A binding site made of helices lined with arginine, tyrosine and a few greasy side chains poses a mixed problem: a partner has to cover the hydrophobic patches without leaving the neighbouring charges buried and unpaired. The target here is a tetratricopeptide repeat protein from Bacteroidota, possibly just one domain of it, and the binder is a nanobody. The structures and the effects on binding are all a prediction model's estimates, presumably sensible but never measured.

Target: MNAADKYYLKAKDNYPYNLEEALEALDYGLSHDDAHAGLLVLQGRIYYRDLSRFEAARENFELALYHDPAYVHTYYEYVRLAIILDDFTRAEKLIGKALTVPGIDKSRIYYNEALMLEKQGAYSDAINSIKKAMLHCQDKNCHEFFTGELERLLAKNTQSKEDSNKSSVVVKYAG

Starting nanobody: QVQLQESGGGLVQPGGSLRLSCAASGTILSIYDMGWYRQAPGKERELVASIEDFLKTKYAESVEGRFTISRDNVKNTLYLQMNSLKPEDTAMYYCRDRITNSWGQGTQVTVSS

The predicted pose of the binder on its target:
């Protein structure tokens, strides 16, 4: 195991409860290998999830993609960041690319697609994406999780249709 | 934007239990990382429990086995069940949206005889 891999494992062991130690390990690891996808992605994750440094996170994920386009964890994090930033064009491109990557967890990618669609109010399409995520589940816990998410989205879809019908009824009767 | 409101704190005897709630608005809990933090007098805020995708949870060593984080995505509410409370758990407890760095105002938990 080379020095960069050792620092990557050290950073993982300290995240998230020893954040300073995790960041220090990432600095040391990147000084040994500034192209290491694991280090770049973990640092990017800390940037957007803990430090509100969204552009720095994007830069880390872009570097990880450049150096190792097959590193699956880059897609899990970068898709989520794009959704958080409402960069749906980027999120769609990343989702499409991720689905072609060998070893990708398709249930996670389709779940993020559902969340992207939910954030845009496209609840019927989000429900379809949850169903796709469920098709790739490999255990009972995964199925239980997505059943809960499906129920949640069905409730939102019903509420959205009720709000639309109320607005549509007013428009139809009023003029 | 994101609004967080904690409740459920109080005074409890050692060994007792409390359930904290964090009502969230302006966010989708499934997209964002939420966590419970606490701050004891004279100490810095510390992460106590966090919850990720697929309801994966992580806990500070000092509370593992005693505290349980959960969330109700329909109600958009985060919970912290605190059992076997000890005097060192006395603190102001906060929920936080880690991504937007949004904090609630906190709810006080006091564990004393």
């Amino acid at each position: 195991m080379n020095a960069a891999d050792k620092y990557y494992l050290k950073a993982k062991d300290n995240y998230p409860y020893n954040l300073e130690e995790a960041l220090e390990a990432l600095d040391y690891g990147l000084s040994h290998d500034d192209a290491h996808a694991g280090l770049l992605v973990l640092q990017g994750r800390i940037y957007y999830r803990d430090l509100s440094r969204f552009e720095a996170a994007r830069e880390n994920f872009e570097l990880a993609l450049y150096h190792d386009p097959a590193y699956v964890h880059t897609y899990y994090e970068y898709v989520r960041l794009a959704i958080i930033l409402d960069d749906f064009t980027r999120a769609e491109k990343l989702i499409g690319k991720a689905l072609t990557v060998p070893g990708i967890d398709k249930s996670r990618i389709y779940y993020n697609e559902a969340l992207m669609l939910e954030k845009q109010g496209a609840y019927s399409d989000a429900i379809n994406s949850i169903k796709k995520a469920m098709l790739h589940c490999q255990d009972k816990n995964c199925h239980e999780f997505f059943t809960g998410e499906l129920e949640r989205l069905l409730a939102k879809n019903t509420q959205s249709k009720e709000d639309s019908n109320k607005s549509s009824v007013v428009v139809k009767y009023a003029g | 934007q994101v609004q967080l409101q904690e409740s459920g704190g109080g005074l409890v005897q050692p060994g007792g239990s409390l359930r904290l709630s964090c009502a969230a608005s302006g966010t989708i809990l499934s997209i964002y990382d939420m966590g419970w933090y606490r701050q004891a007098p004279g100490k810095e805020r510390e992460l106590v429990a966090s919850i990720e995708d697929f309801l994966k949870t992580k806990y500070a060593e000092s509370v593992e086995g005693r505290f349980t984080i959960s969330r109700d995505n329909v109600k958009n509410t985060l919970y912290l069940q605190m059992n076997s409370l000890k005097p060192e758990d006395t603190a102001m407890y906060y929920c936080r949206d880690r991504i937007t760095n949004s904090w609630g105002q906190g709810t006080q938990v006091t564990v004393s005889s």

Numbering runs sequentially along each chain, not by an antibody scheme. Substitutions are always in the nanobody, and the target's residues are labelled as such. The starting design is the current lead until a candidate improves on it.

The first candidate is I31E/F54G. In CDR1, I31 makes a backbone hydrogen bond to target R80 and rests against target I83, L115 and K119. In CDR2, F54 lies against target R108, Y111, F145 and F146. By the model, the result is far less likely to bind, and no reliable pose emerges. Putting a charge on a greasy patch and removing an aromatic ring could both be costly, but their effects can't be separated.

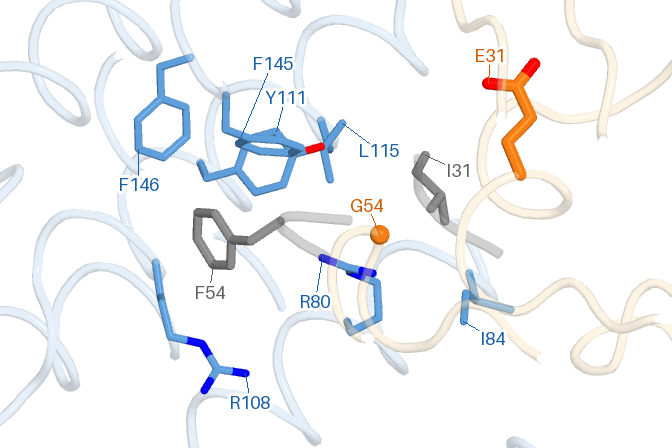
I31E/F54G overlaid on the lead's pose near target R80, Y111, L115 and F145, with old side chains gray, new ones orange and target residues blue. In every panel, a dashed line is a polar contact in that particular model; some don't hold up in repeat predictions, and the text doesn't count them.

D33P replaces a CDR1 aspartate that forms a salt bridge with target R49. This candidate is more likely to bind, by the model, and becomes the current lead. The proline only grazes that arginine. Elsewhere, the nanobody's S50 gains hydrogen bonds to target Y17, and its D53 switches from target R80 to R45. The original salt bridge is evidently dispensable, and proline may help by restricting the loop's shape.

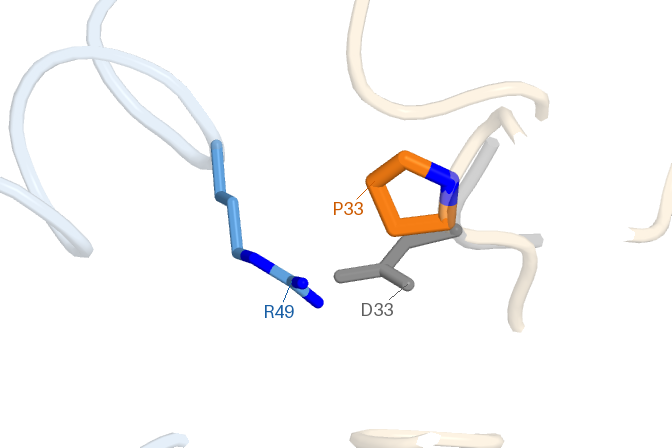
D33P beside target R49.

F54P/Y59R changes the phenylalanine lying against target R108, Y111, F145 and F146, along with a tyrosine that makes a backbone hydrogen bond to target Y17. The model rates the pair more likely to bind, so it takes over as the current lead. P54 just brushes target R80, R59 has no stable partner, and the nanobody's L55 settles against target Y111. D53 loses its bridge to target R45 but also escapes the like charge of target E77. Position 54 clearly needn't be aromatic, though the contacts don't show which substitution helps.

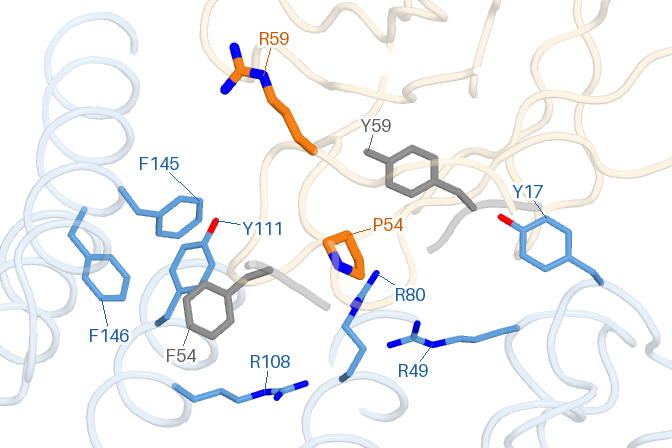
F54P/Y59R with target Y17, R108, Y111, F145 and F146.

Y32Q alters a CDR1 tyrosine that leans on target I84 and hydrogen bonds to target K119. The predicted likelihood of binding is about unchanged, and the lead stays. Glutamine hardly reaches target I84, while the nanobody's S30 trades its hydrogen bond with target Y111 for one with E149. The tyrosine's contacts seem to be worth little on their own.

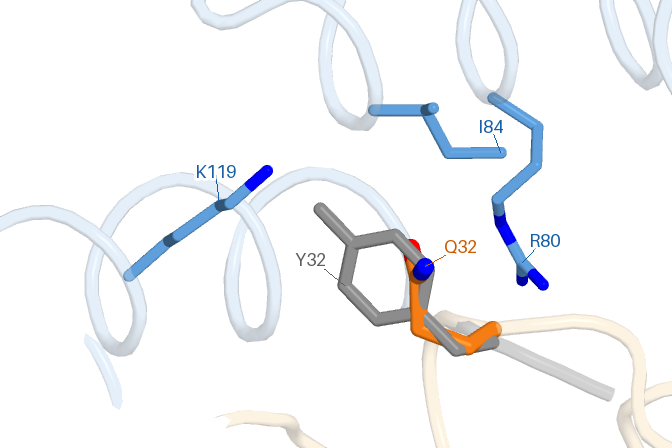
Y32Q near target R80, I84 and K119.

Next comes S30E/I31Q. Both original residues make backbone hydrogen bonds to target R80 and touch target L115. S30 also bonds to target Y111, and I31 reaches target I83 and K119. Binding becomes far less likely, by the model, which cannot place the nanobody with confidence. Glutamate may be too large for the serine's space, and glutamine is probably a poor cover for a hydrophobic patch.

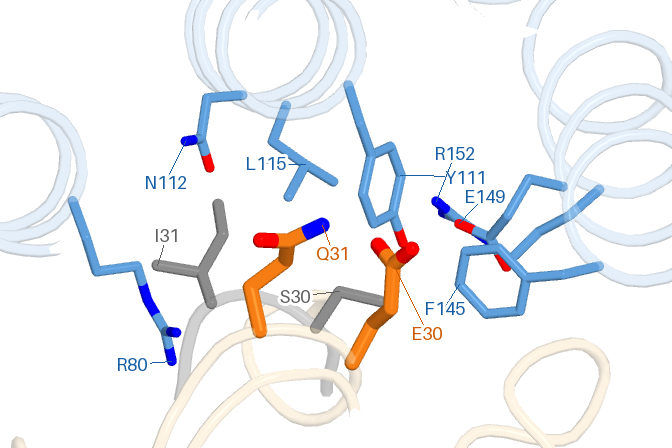
S30E/I31Q overlaid on the lead's pose near target R80, Y111, L115 and E149.

I28T/S30G/I31F changes the same two positions, plus an isoleucine resting on target E118. The model finds it less likely to bind, and it is set aside. T28 and G30 make only glancing contact. F31 keeps the bond to target R80 and lies against target I83 and L115, but the nanobody's Y32 and V74 lose hold of target K119 and R152, respectively. Glycine gives up the serine's interactions and adds flexibility, which is one plausible cause.

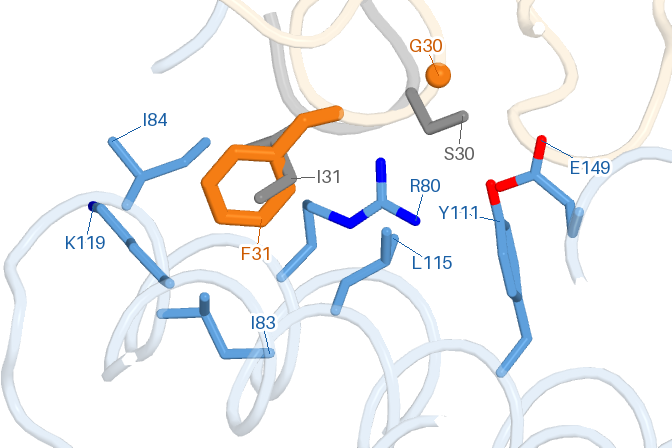
S30G and I31F among target R80, I83, Y111 and L115.

P33Y/L55R/R98V touches all three loops. P33 skims target R80, L55 rests on target Y111, and R98 in CDR3 has a hydrogen bond to target Y15 and a salt bridge to target D50. This one is far less likely to bind, by the model. Yet its new contacts look respectable: Y33 meets target R49, R55 pairs with target D105 and bonds to S107, and V98 touches target R49 and D50, with a backbone bond to S52. They may not make up for losing the arginine's charge pairing or the proline's rigidity.

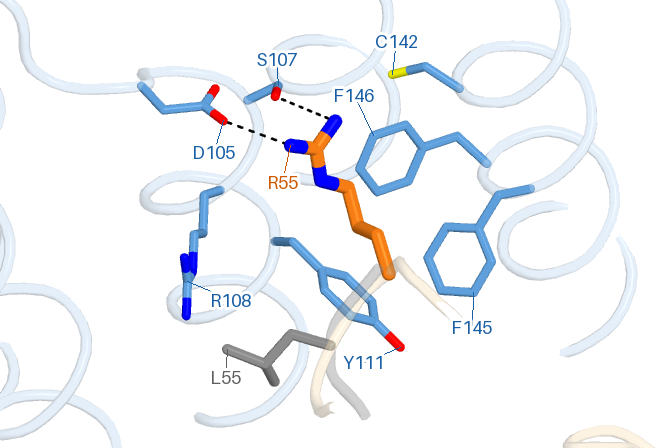
L55R with target D105, S107, Y111 and F145.

In I31F/Y32N/I99P, the residues replaced are the isoleucine on target I83, L115 and K119, the tyrosine on target I84 and K119, and a CDR3 isoleucine against target Y48, F54 and I84. The model judges it about as likely to bind as the lead, which is kept. F31 retains target R80 and L115, and N32 makes little contact. P99 touches target I84 and gains a backbone hydrogen bond to target S52, while the nanobody's R96 bonds to the backbone of target D50. Phenylalanine can apparently serve at position 31, although CDR3 gains could be masking CDR1 losses.

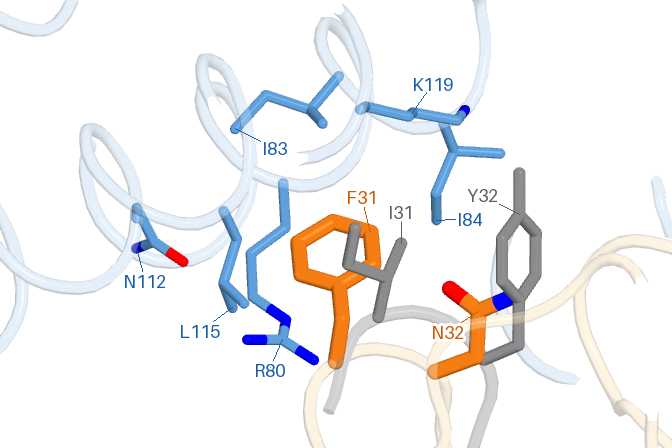
I31F and Y32N beside target R80, I84, L115 and K119.

I31L/Y32N again replaces the isoleucine on target I83, L115 and K119 and the tyrosine on target I84 and K119. The modelled chance of binding hardly moves, so the lead remains. L31 keeps the bond to target R80 and covers target I83, I84 and K119, with N32 scarcely engaged. Leucine's similar size and greasiness probably let it do isoleucine's job.

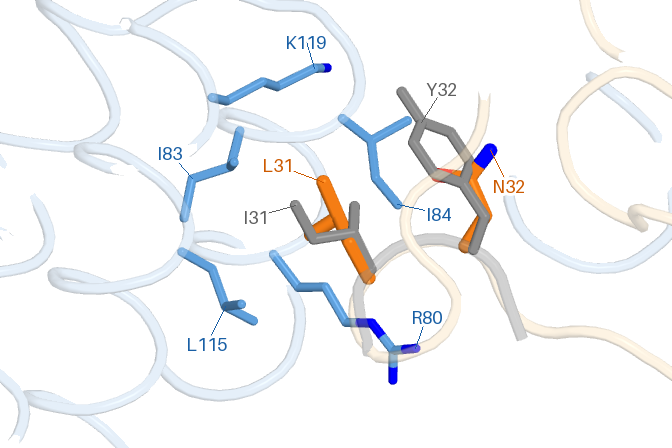
I31L/Y32N against target R80, I83, I84 and K119.

I31W/E52T/D53Q combines that same isoleucine with two CDR2 acids. E52 touches target P16, makes backbone bonds to target R45 and R49, and forms a salt bridge with R45. D53 pairs with target R108. The candidate is far less likely to bind, by the model, and has no dependable pose. Removing both acids probably leaves this arginine-rich surface poorly compensated, and tryptophan may also be too bulky.

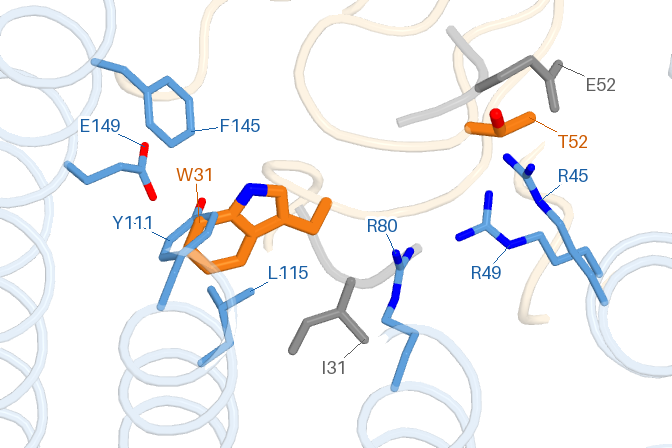
I31W and E52T overlaid on the lead's pose near target R45, R49, R80 and L115.

S30D/D53R/K58R replaces the serine at target R80, Y111 and L115, the aspartate paired with target R108, and a lysine that has no steady contact in this lead. The model makes binding far less likely and settles on no convincing arrangement. An arginine at 53 would face the target's own arginines, so repulsion is a reasonable suspect, as is the new charge at 30.

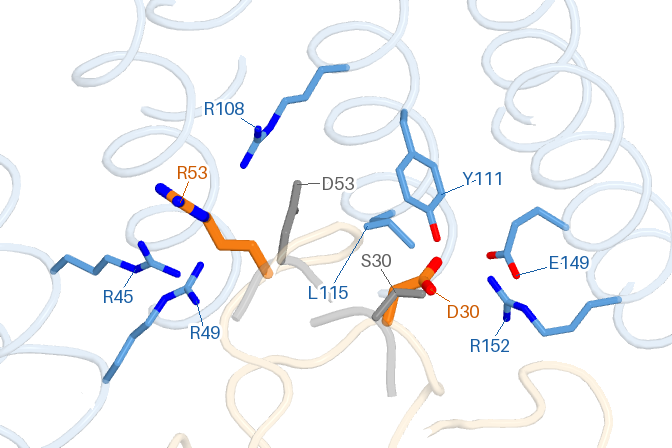
S30D and D53R overlaid on the lead's pose near target R45, R108, Y111 and E149.

L55Y enlarges the leucine resting on target Y111. By the model it is less likely to bind, and the leucine stays. The tyrosine does find target C142, F145 and F146, but over in CDR1, S30 loses its bonds to target R80 and Y111 and I28 leaves target E118. Fitting the ring seems to shift the nanobody, so a local gain is paid for elsewhere.

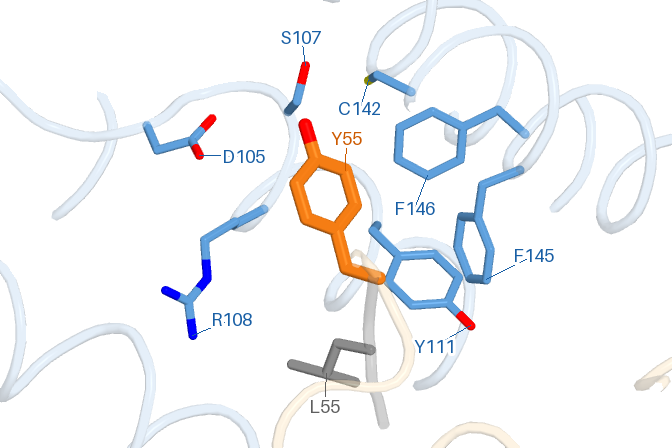
L55Y beside target Y111, C142, F145 and F146.

S30R/I31F/R98L changes the CDR1 pair around target R80 and L115, plus the arginine holding target Y15 and D50. It comes out far less likely to bind, with no pose the model trusts. Since F31 has been tolerated in another combination, suspicion falls more on crowding and charge at 30, or on the lost salt bridge at 98.

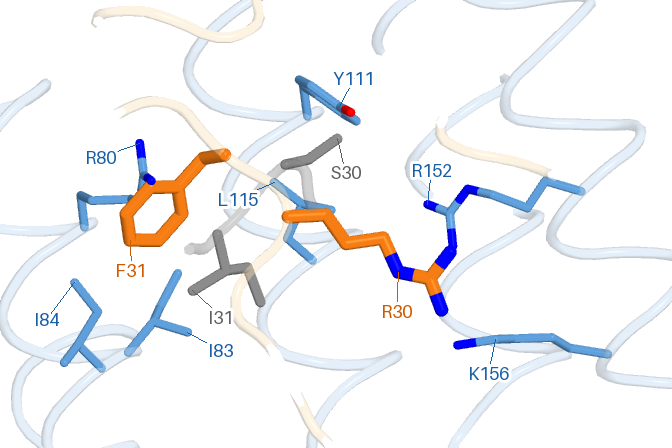
S30R and I31F overlaid on the lead's pose near target R80, Y111, L115 and R152.

I28L/Y32Q/D53V replaces the contacts with target E118, with target I84 and K119, and with target R108, respectively. The model considers this candidate far less likely to bind. L28 and Q32 only skim the surface, V53 finds no lasting partner, and the nanobody's S30 loses target Y111 and L115. Y32Q alone was neutral and I28L is conservative, so the missing aspartate is the likeliest cause, though it isn't isolated.

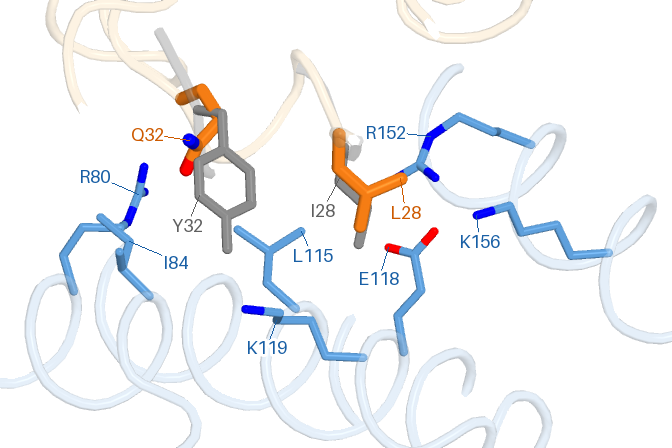
I28L and Y32Q near target I84, E118, K119 and K156.

I28T/R59Y/I99P changes the isoleucine on target E118, an arginine without a steady partner, and the isoleucine on target Y48, F54 and I84. It is more likely to bind, by the model, and becomes the current lead. T28 makes no regular contact, but the restored Y59 regains its backbone bond to target Y17, and P99 bonds through its backbone to target S52 while resting on target F54. The nanobody's D53 adds a bridge to target R45 and its P54 meets target Y111, as S30 lets go of target Y111 and L115. The gain may come from better seating of CDR2 and CDR3, with no single substitution earning the credit.

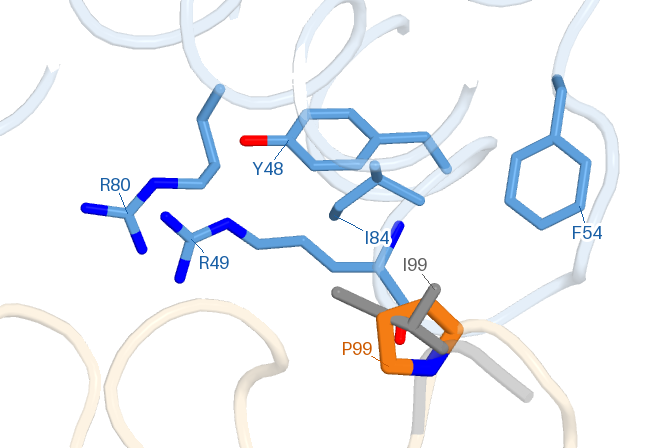
I99P among target Y48, R49, F54 and I84.

Y32I/D53E/P99N replaces the tyrosine bonded to target K119 and the I84 backbone, the aspartate bridging target R45 and R108, and the proline at target S52 and F54. Binding is far less likely, by the model, and the lead stands. I32 loses steady contact, the nanobody's I31 slips off target I83, and N99 keeps the proline's partners. E53 keeps both bridges but sits near target E77. That repulsion or a looser CDR3 could contribute, though the contacts don't fully explain so large a drop.

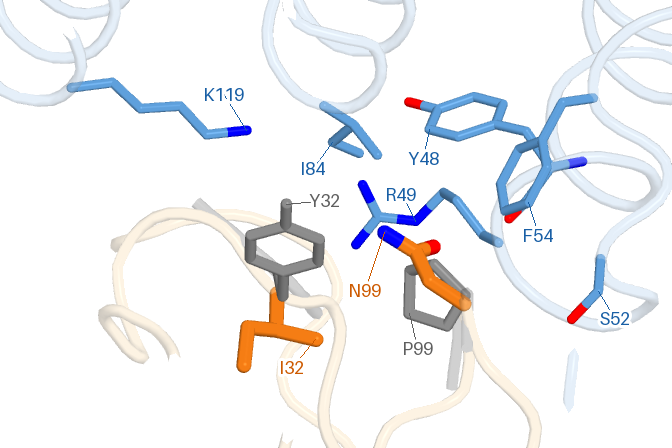
Y32I and P99N near target S52, F54, I84 and K119.

The best design overall is therefore the starting nanobody with I28T/D33P/F54P/I99P, position 59 having returned to tyrosine. By the model it is far more likely to bind than the start, and its interface is confidently predicted.

Final nanobody: QVQLQESGGGLVQPGGSLRLSCAASGTTLSIYPMGWYRQAPGKERELVASIEDPLKTKYAESVEGRFTISRDNVKNTLYLQMNSLKPEDTAMYYCRDRPTNSWGQGTQVTVSS

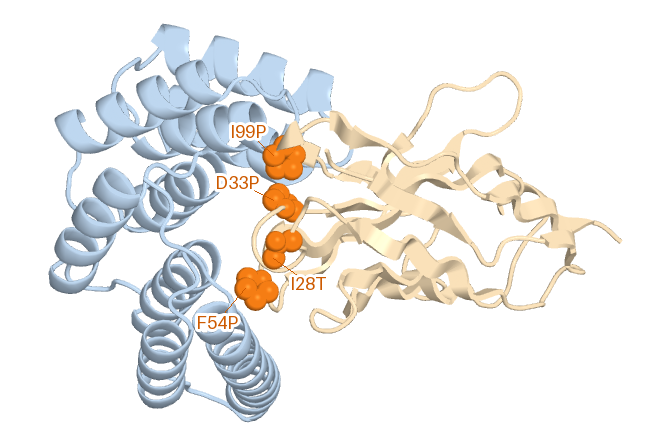
The final complex, with the target pale blue, the nanobody pale orange and the side chains that differ from the start as orange spheres.

The predictions favor a medium-sized hydrophobic residue at nanobody position 31, covering target I83, L115 and K119 while its backbone bonds to target R80. Isoleucine fits, and leucine or phenylalanine can be tolerated. They also favor E52 and D53 facing target R45 and R108, and R98 reaching target Y15 and D50, although those positions were only changed alongside others. Prolines at 33, 54 and 99 suit the modelled fit, with leucine at 55 beside target C142 and F145. The nanobody's L47 and residues 58 to 60 hold target Y17, and its N73 and V74 reach target E149 and R152. Position 32 is more forgiving, accepting glutamine or asparagine.

The predictions argue against charged residues at 30, polar or very bulky ones at 31, larger side chains at 55, and replacing D53 (even with glutamate) or R98. Judge each substitution by the whole interface, because new local contacts here can come with a lower predicted chance of binding.